Client: Which surface of the target does this nanobody cover?

Consultant: It covers a patch of strands and a neighbouring loop on a DUF306 domain-containing protein from Roseobacteraceae. All structures and binding effects here are computed, and would need experiments to confirm them.

Client: The target sequence is: MRGLILAGLLSALVPGAWAGMTLHPENARWVLQSMGGASVDFDASLDLTTPGTVNGKAPCNSFGGKVEGAWPDLSFGPLRMTRRACPELAQEHAFVMALQQVTQAELRDDQLVLRDAAGGELVFSPAP

The starting nanobody is: QVQLQESGGGLVQAGGSLTLSCAVSGLTVSTYDMGWFRQAPGKEREFVAAINGDDGSTYYTDSVKGRFTISRDNAKNTVFLQMNSLKPEDTAVYYCAAQYPEWEYGELFEHMVEYWGQGTQVTVSS

Predicted complex (target, then binder):
């Protein structure tokens, strides 16, 4: 008639034990389709499958960092990146700069839309 | 075509030692950041040790500092992990990894690893 049994049961049922298993449409892998309303001609992707973390591939380099805020008001912290040069480095820089300005996210149909404060958009489709 | 081939895993008593080797072809170990990750049953793969391609600086996760030493032989294009004072919690599959260098960080980040080996099992008995 010890509170330990009740506390133990409550601890086993605490939703926090499943926080890392919550499924959101935004918690998936995404492939960049357009930037600023224009289709991109380079490869870039995001991996949002780990809560609180963003990982990805840009045309030349891989990158990663933290997700700050909470859906739909997200931003990304400083990104770690590899330092490879390749022909698409300028497009990569533009993409990474745009990514670092994101303040909001939306799921529009089956696409992830990331927006900055000025209304610029990055639009992603689900990874195959 | 890049290949990372690990060897040297096995069963060892607690307190014992093993040396893992990673023979590399298709890239030069001194131009990549090379390292080791490990994955224990039911756990996520975690960083163990790295050696920076530029200056040969080494980095270790806290739980292995003072017990493990990463090194490389550039002439043989091979990376080594000397593991001493092994503990049961070191039991895992150990993976050789190659990551293109970052500007500022010495540890490897799993998502940024470009090439992986097949893994070699290390089992430390009590």
């Amino acid at each position: 008639m010890r509170g330990l049994i009740l506390a133990g049961l409550l601890s086993a049922l605490v939703p926090g034990a499943w926080a890392g298993m919550t499924l959101h449409p935004e918690n998936a892998r995404w492939v960049l389709q357009s930037m600023g309303g224009a289709s991109v001609d380079f490869d870039a992707s995001l991996d949002l499958t780990t809560p609180g973390t963003v990982n990805g591939k840009a045309p030349c380099n891989s990158f990663g960092g933290k997700v700050e805020g909470a859906w739909p008001d997200l931003s990304f912290g400083p990104l770690r990146m590899t330092r490879r040069a390749c022909p698409e480095l300028a497009q990569e820089h533009a993409f990474v700069m745009a990514l670092q300005q994101v303040t909001q996210a939306e799921l529009r149909d089956d696409q992830l839309v990331l927006r900055d404060a000025a209304g610029g958009e990055l639009v992603f489709s689900p990874a195959p | 075509q890049v290949q990372l081939q690990e060897s040297g895993g096995g069963l060892v008593q607690a307190g014992g030692s093993l040396t893992l080797s990673c023979a590399v072809s298709g890239l030069t170990v001194s131009t990549y950041d090379m390292g080791w990750f490990r994955q224990a049953p039911g756990k996520e793969r975690e960083f163990v040790a790295a050696i920076n391609g530029d200056d040969g600086s080494t980095y270790y996760t806290d739980s292995v500092k003072g017990r493990f030493t990463i090194s490389r032989d550039n002439a043989k294009n091979t990376v080594f992990l000397q593991m001493n004072s092994l503990k049961p919690e070191d039991t895992a599959v150990y993976y050789c990894a190659a990551q293109y260098p970052e500007w500022e960080y010495g540890e490897l980040f799993e998502h940024m690893v470009e090439y992986w080996g097949q893994g070699t099992q290390v089992t430390v008995s009590s």

Numbering runs sequentially along each chain, without an antibody scheme. In the binder's CDR3, H111 touches target N55, and M112 lies against target S62, F63, R80, M81 and T82. What does H111P+M112F do?

Consultant: This mutant ranks better and becomes the running best. P111 still touches N55, while F112 keeps the methionine's partners and adds target G64. Binder E102 gains target T82, though binder E107 loses a backbone hydrogen bond to R80 and binder F109 leaves N55 and G64. The ring may fill the space between strand and loop more fully, but neither change can be credited alone.

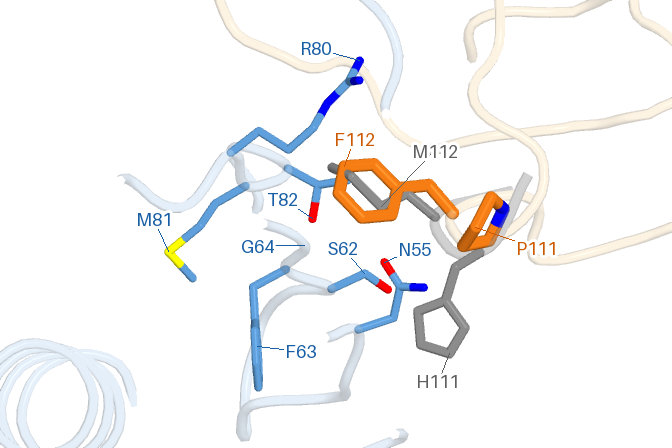
H111P+M112F is shown with old side chains gray, new ones orange, and target residues including N55, F63 and R80 blue. Only one of the repeated predictions is pictured each time, with dashes for its possible hydrogen bonds; the text counts only contacts that most of the models share.

Client: Binder E102 has a salt bridge to target R80, contact with T82 and a backbone hydrogen bond to R83. Binder L108 has no steady partner. What about E102Q+L108E?

Consultant: It ranks far worse than the running best, and the binder cannot be placed reliably. Losing the charge opposite R80 is a plausible cause, although the new glutamate could contribute.

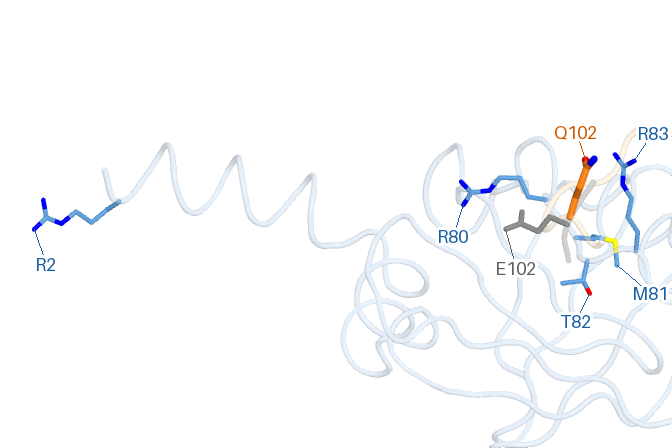
E102Q is shown with target R80 through R83.

Client: How does D54S+F109Y fare? D54, in CDR2, forms a salt bridge with target R83, and F109 rests on target R80.

Consultant: It comes out ahead in the prediction, and both changes carry forward. S54 has no steady contact, while Y109 keeps R80 and both touches and hydrogen-bonds to target N55. The added hydroxyl probably suits that amide, though the two effects are not separated.

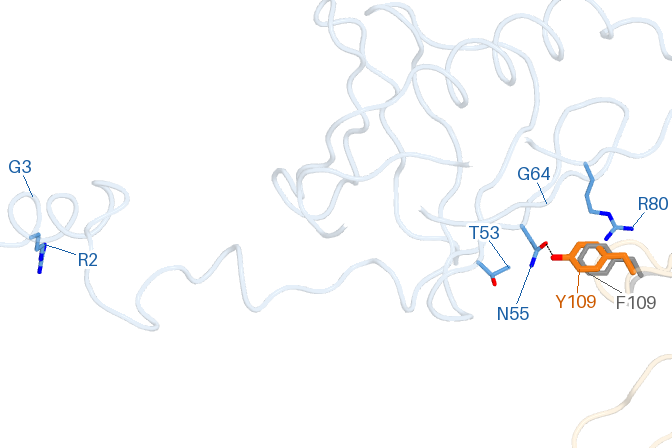
F109Y appears with target residues including N55, G64 and R80.

Client: Binder E102 pairs with target R80 and leans on M81 and T82. What happens with E102K?

Consultant: That mutant is expected to be a far weaker binder. K102 only grazes target M81, T82 and R83, although binder W103 gains a backbone hydrogen bond with M81. Replacing a salt bridge with a positive charge near arginines likely explains the drop.

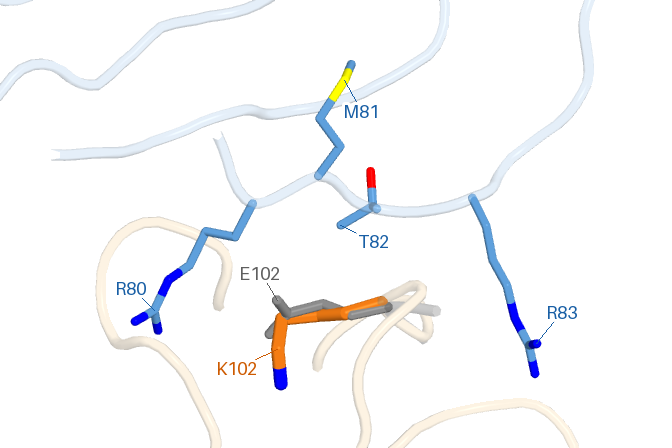
E102K is drawn beside target R80 through R83.

Client: Binder Y100 lies against target R83 and R84. And Y100R?

Consultant: It falls far behind the running best in the prediction. R100 touches target T82 and R84, putting its positive charge close to that of R84, so repulsion is a likely cost.

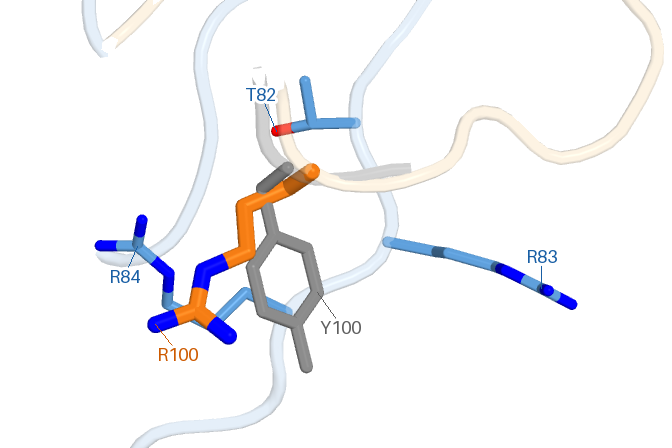
Y100R is shown with target T82, R83 and R84.

Client: What if that same tyrosine on R83 and R84 is shortened, with Y100T?

Consultant: The mutant ranks worse. T100 touches target T82 and hydrogen-bonds to R84, but no longer lies against R83. A small polar side chain apparently cannot replace a broad ring across the arginines.

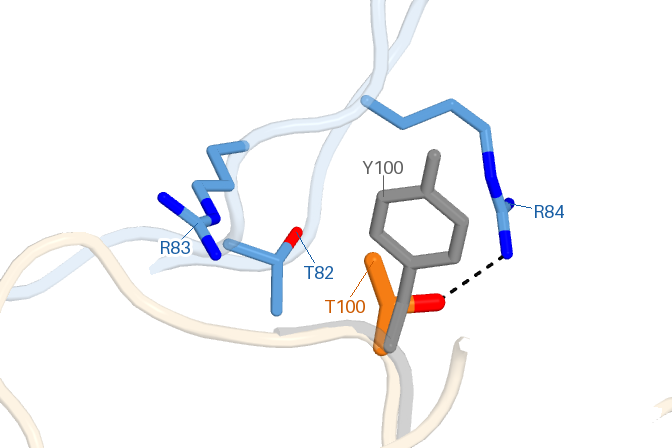
Y100T appears beside target T82, R83 and R84.

Client: Y100F+P101I changes that tyrosine and its neighbour, a proline that rests on target R83 and shares a backbone-to-backbone hydrogen bond with it. Where does this land?

Consultant: Far behind in the prediction. F100 contacts target T82, R83 and R84, and I101 keeps both interactions with R83, so the contacts do not explain it. Perhaps proline's rigidity holds CDR3 in shape, or the tyrosine hydroxyl matters.

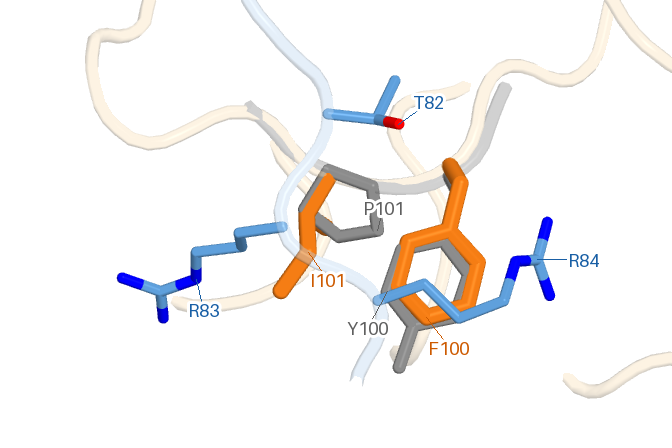
Y100F+P101I is drawn with target T82, R83 and R84.

Client: Consider E102L+F112Y. E102 has its salt bridge to target R80, and F112 sits against target S62 through G64 and R80 through T82.

Consultant: Much weaker binding is expected, and no dependable bound arrangement emerges. Leucine removes the charge pairing, while tyrosine adds a hydroxyl where room may be limited. Either could be responsible.

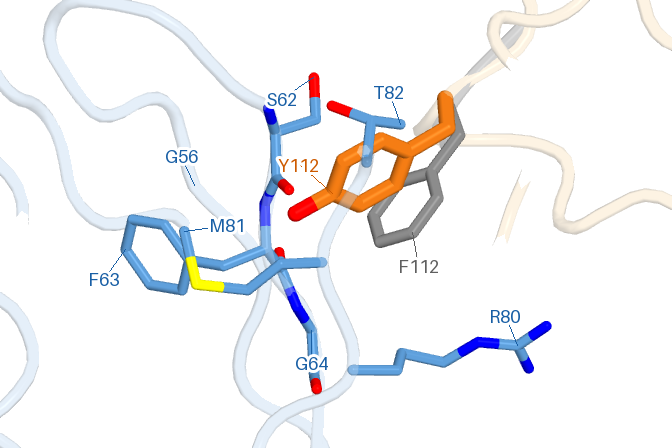
F112Y is laid onto the earlier design's pose, with target residues including S62, F63 and R80.

Client: What about E102T+W103S, changing that glutamate opposite R80 along with a tryptophan resting on target R83?

Consultant: It ranks far worse. T102 touches target M81 and T82 and has a backbone hydrogen bond to R83, but no salt bridge. S103 still touches R83, while binder P101 stops packing there. Lost charge and reduced cover over R83 may both count.

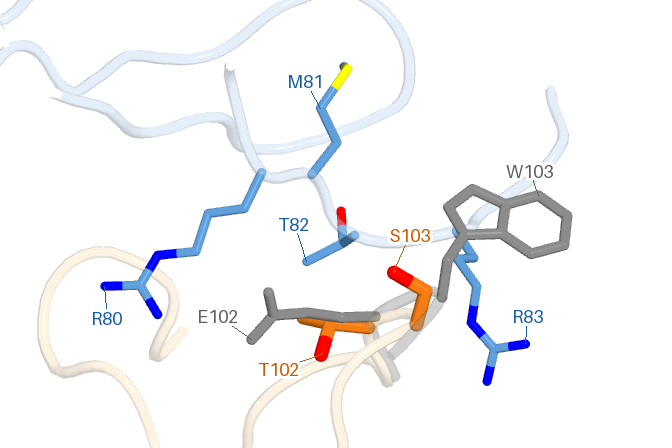
E102T+W103S is shown with target R80 through R83.

Client: And P101V+E102S, replacing the proline on target R83 and the glutamate on target R80, M81 and T82?

Consultant: This one comes out behind in the prediction. V101 keeps only the backbone bond to R83, and S102 touches only T82. Binder W103 gains packing and a backbone bond with M81, and binder E104 now touches R80. These may partly make up for the missing salt bridge.

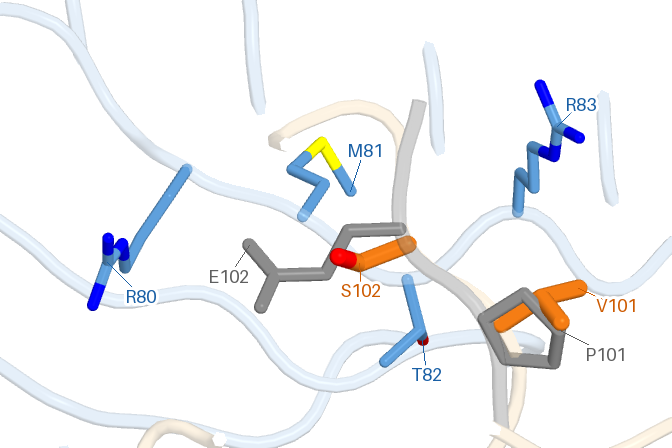
P101V+E102S appears with target R80 through R83.

Client: Binder Y105 only brushes target R83, where P101 packs and hydrogen-bonds. How does P101I+Y105W do?

Consultant: It is expected to be a far weaker binder than the running best. I101 retains the proline's interactions, W105 has no steady contact, and binder W103 gains packing and a backbone bond with target M81. Nothing in those contacts accounts for the loss.

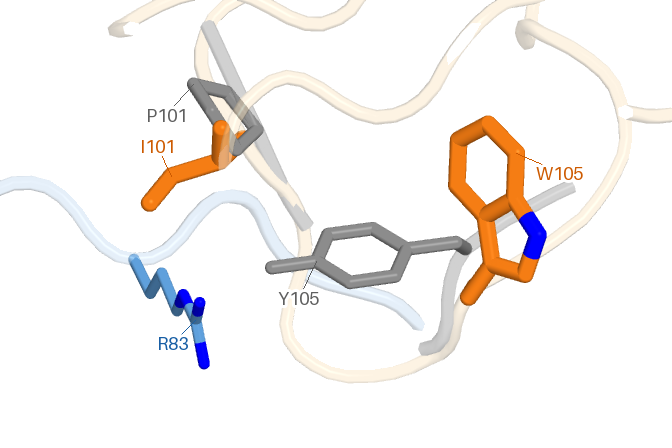
P101I+Y105W is drawn with target R83.

Client: What does Y105W do alone, given that tyrosine's light touch on target R83?

Consultant: It ranks better and joins the running best. W105 has no steady target contact, but binder W103 again gains packing and a backbone bond with target M81, suggesting an indirect effect on loop shape. This also points to P101I as the damaging change in the previous mutant, possibly through lost rigidity.

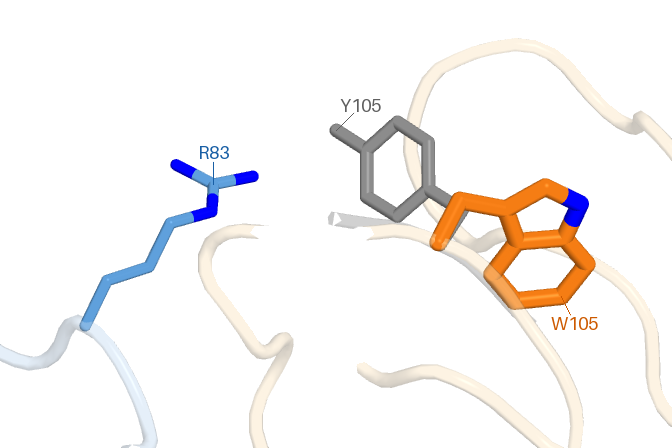
Y105W is shown beside target R83.

Client: T31, in CDR1, has no steady partner. E102 now has its target R80 salt bridge, contact with M81 and T82, and a backbone bond to R83. What about T31D+E102S?

Consultant: The mutant ranks worse. D31 has no steady partner either, S102 keeps only T82, and binder Y100 loses its contact with T82. Binder E104 reaches R80, as in the other E102S mutant, which may soften the likely cost of losing the salt bridge.

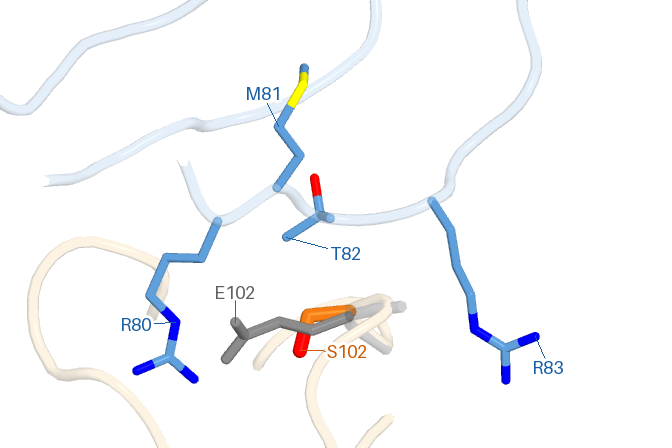
E102S is drawn with target R80 through R83.

Client: Binder E107 just skims target R80, the partner of E102. How does E102I+E107M compare?

Consultant: It comes out far behind in the prediction, with no trustworthy placement on the target. Removing both negative charges probably leaves the binder poorly matched to this arginine-rich loop.

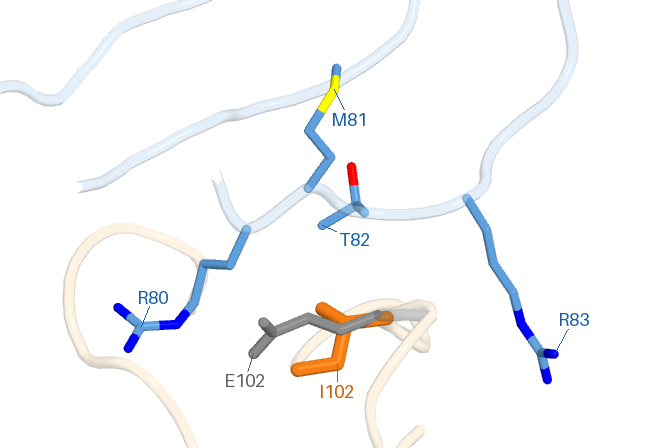
E102I appears beside target R80 through R83.

Client: F112 spans target S62 through G64 and R80 through T82. What does F112W give?

Consultant: A mutant that ranks far worse. Its bound position is too uncertain to read contacts from, but the larger ring system may not fit between strand and loop.

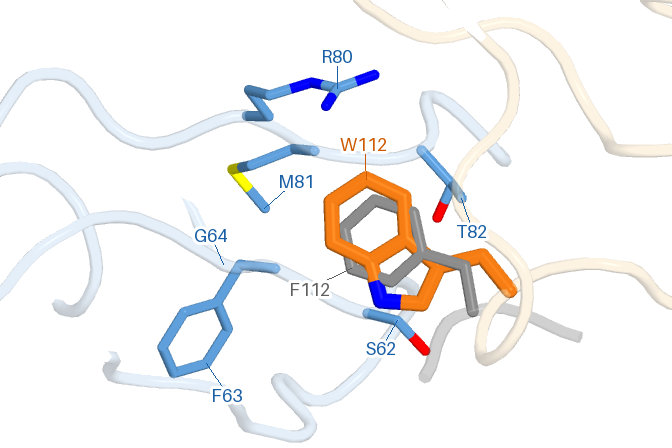
F112W is shown with target S62 through G64 and R80 through T82.

Client: And F112Q, in place of the ring against those same residues?

Consultant: It is expected to be a much weaker binder. Q112 hydrogen-bonds to the backbone of target S62 and R80 but packs only against S62 and T82, while binder Y109 gains target G64. The polar bonds seem a poor substitute for the ring's broad contact.

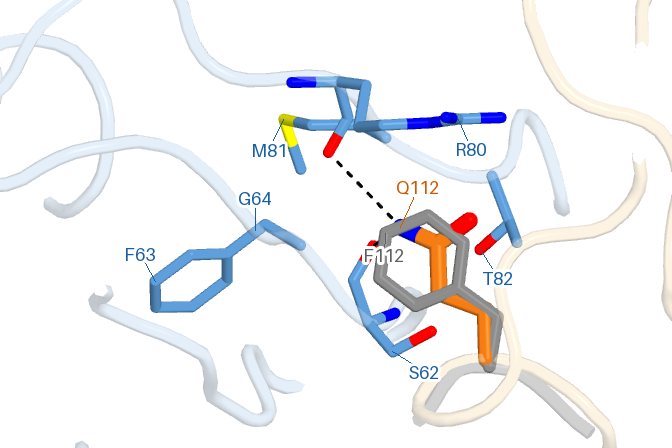
F112Q is drawn with target S62 through G64 and R80 through T82.

Client: Which design is best overall?

Consultant: The one carrying D54S+Y105W+F109Y+H111P+M112F, which ranks far better than the start and has a confidently predicted interface. Its sequence is: QVQLQESGGGLVQAGGSLTLSCAVSGLTVSTYDMGWFRQAPGKEREFVAAINGSDGSTYYTDSVKGRFTISRDNAKNTVFLQMNSLKPEDTAVYYCAAQYPEWEWGELYEPFVEYWGQGTQVTVSS

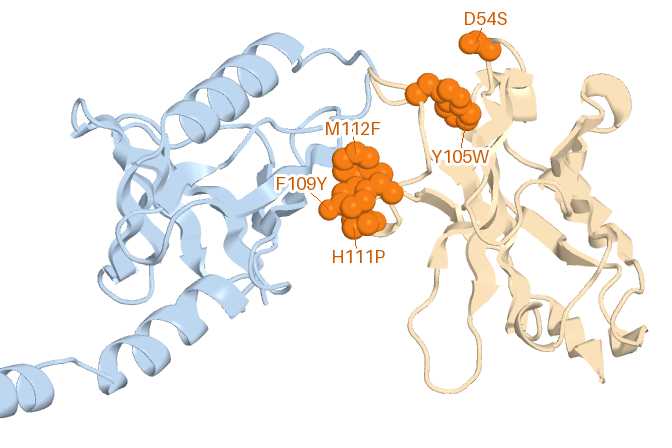
The whole final complex shows the target in pale blue and the binder in pale orange, with side chains that differ from the start as orange spheres.

Client: So what does this target want from a binder?

Consultant: The predictions favor a CDR3 that follows the target's R80 to R84 loop with acidic and aromatic side chains. Binder E102 and E114 pair with target R80 and R84, Y100 covers target T82 through R84, and P101 and W103 bond backbone to backbone with target R83 and M81. Toward the strands, they favor phenylalanine at binder 112, with Y109 hydrogen-bonding to target N55 and P111 alongside. Tryptophan at binder 105 appears to help indirectly, and the CDR2 salt bridge seems dispensable, at least with Y109 present.

They disfavor positive charge at binder 100 or 102, a small residue at 100, isoleucine in place of P101, and a bulkier or polar side chain at 112. Every mutant that gives up E102 ranks worse, so the predictions favor keeping that glutamate opposite target R80.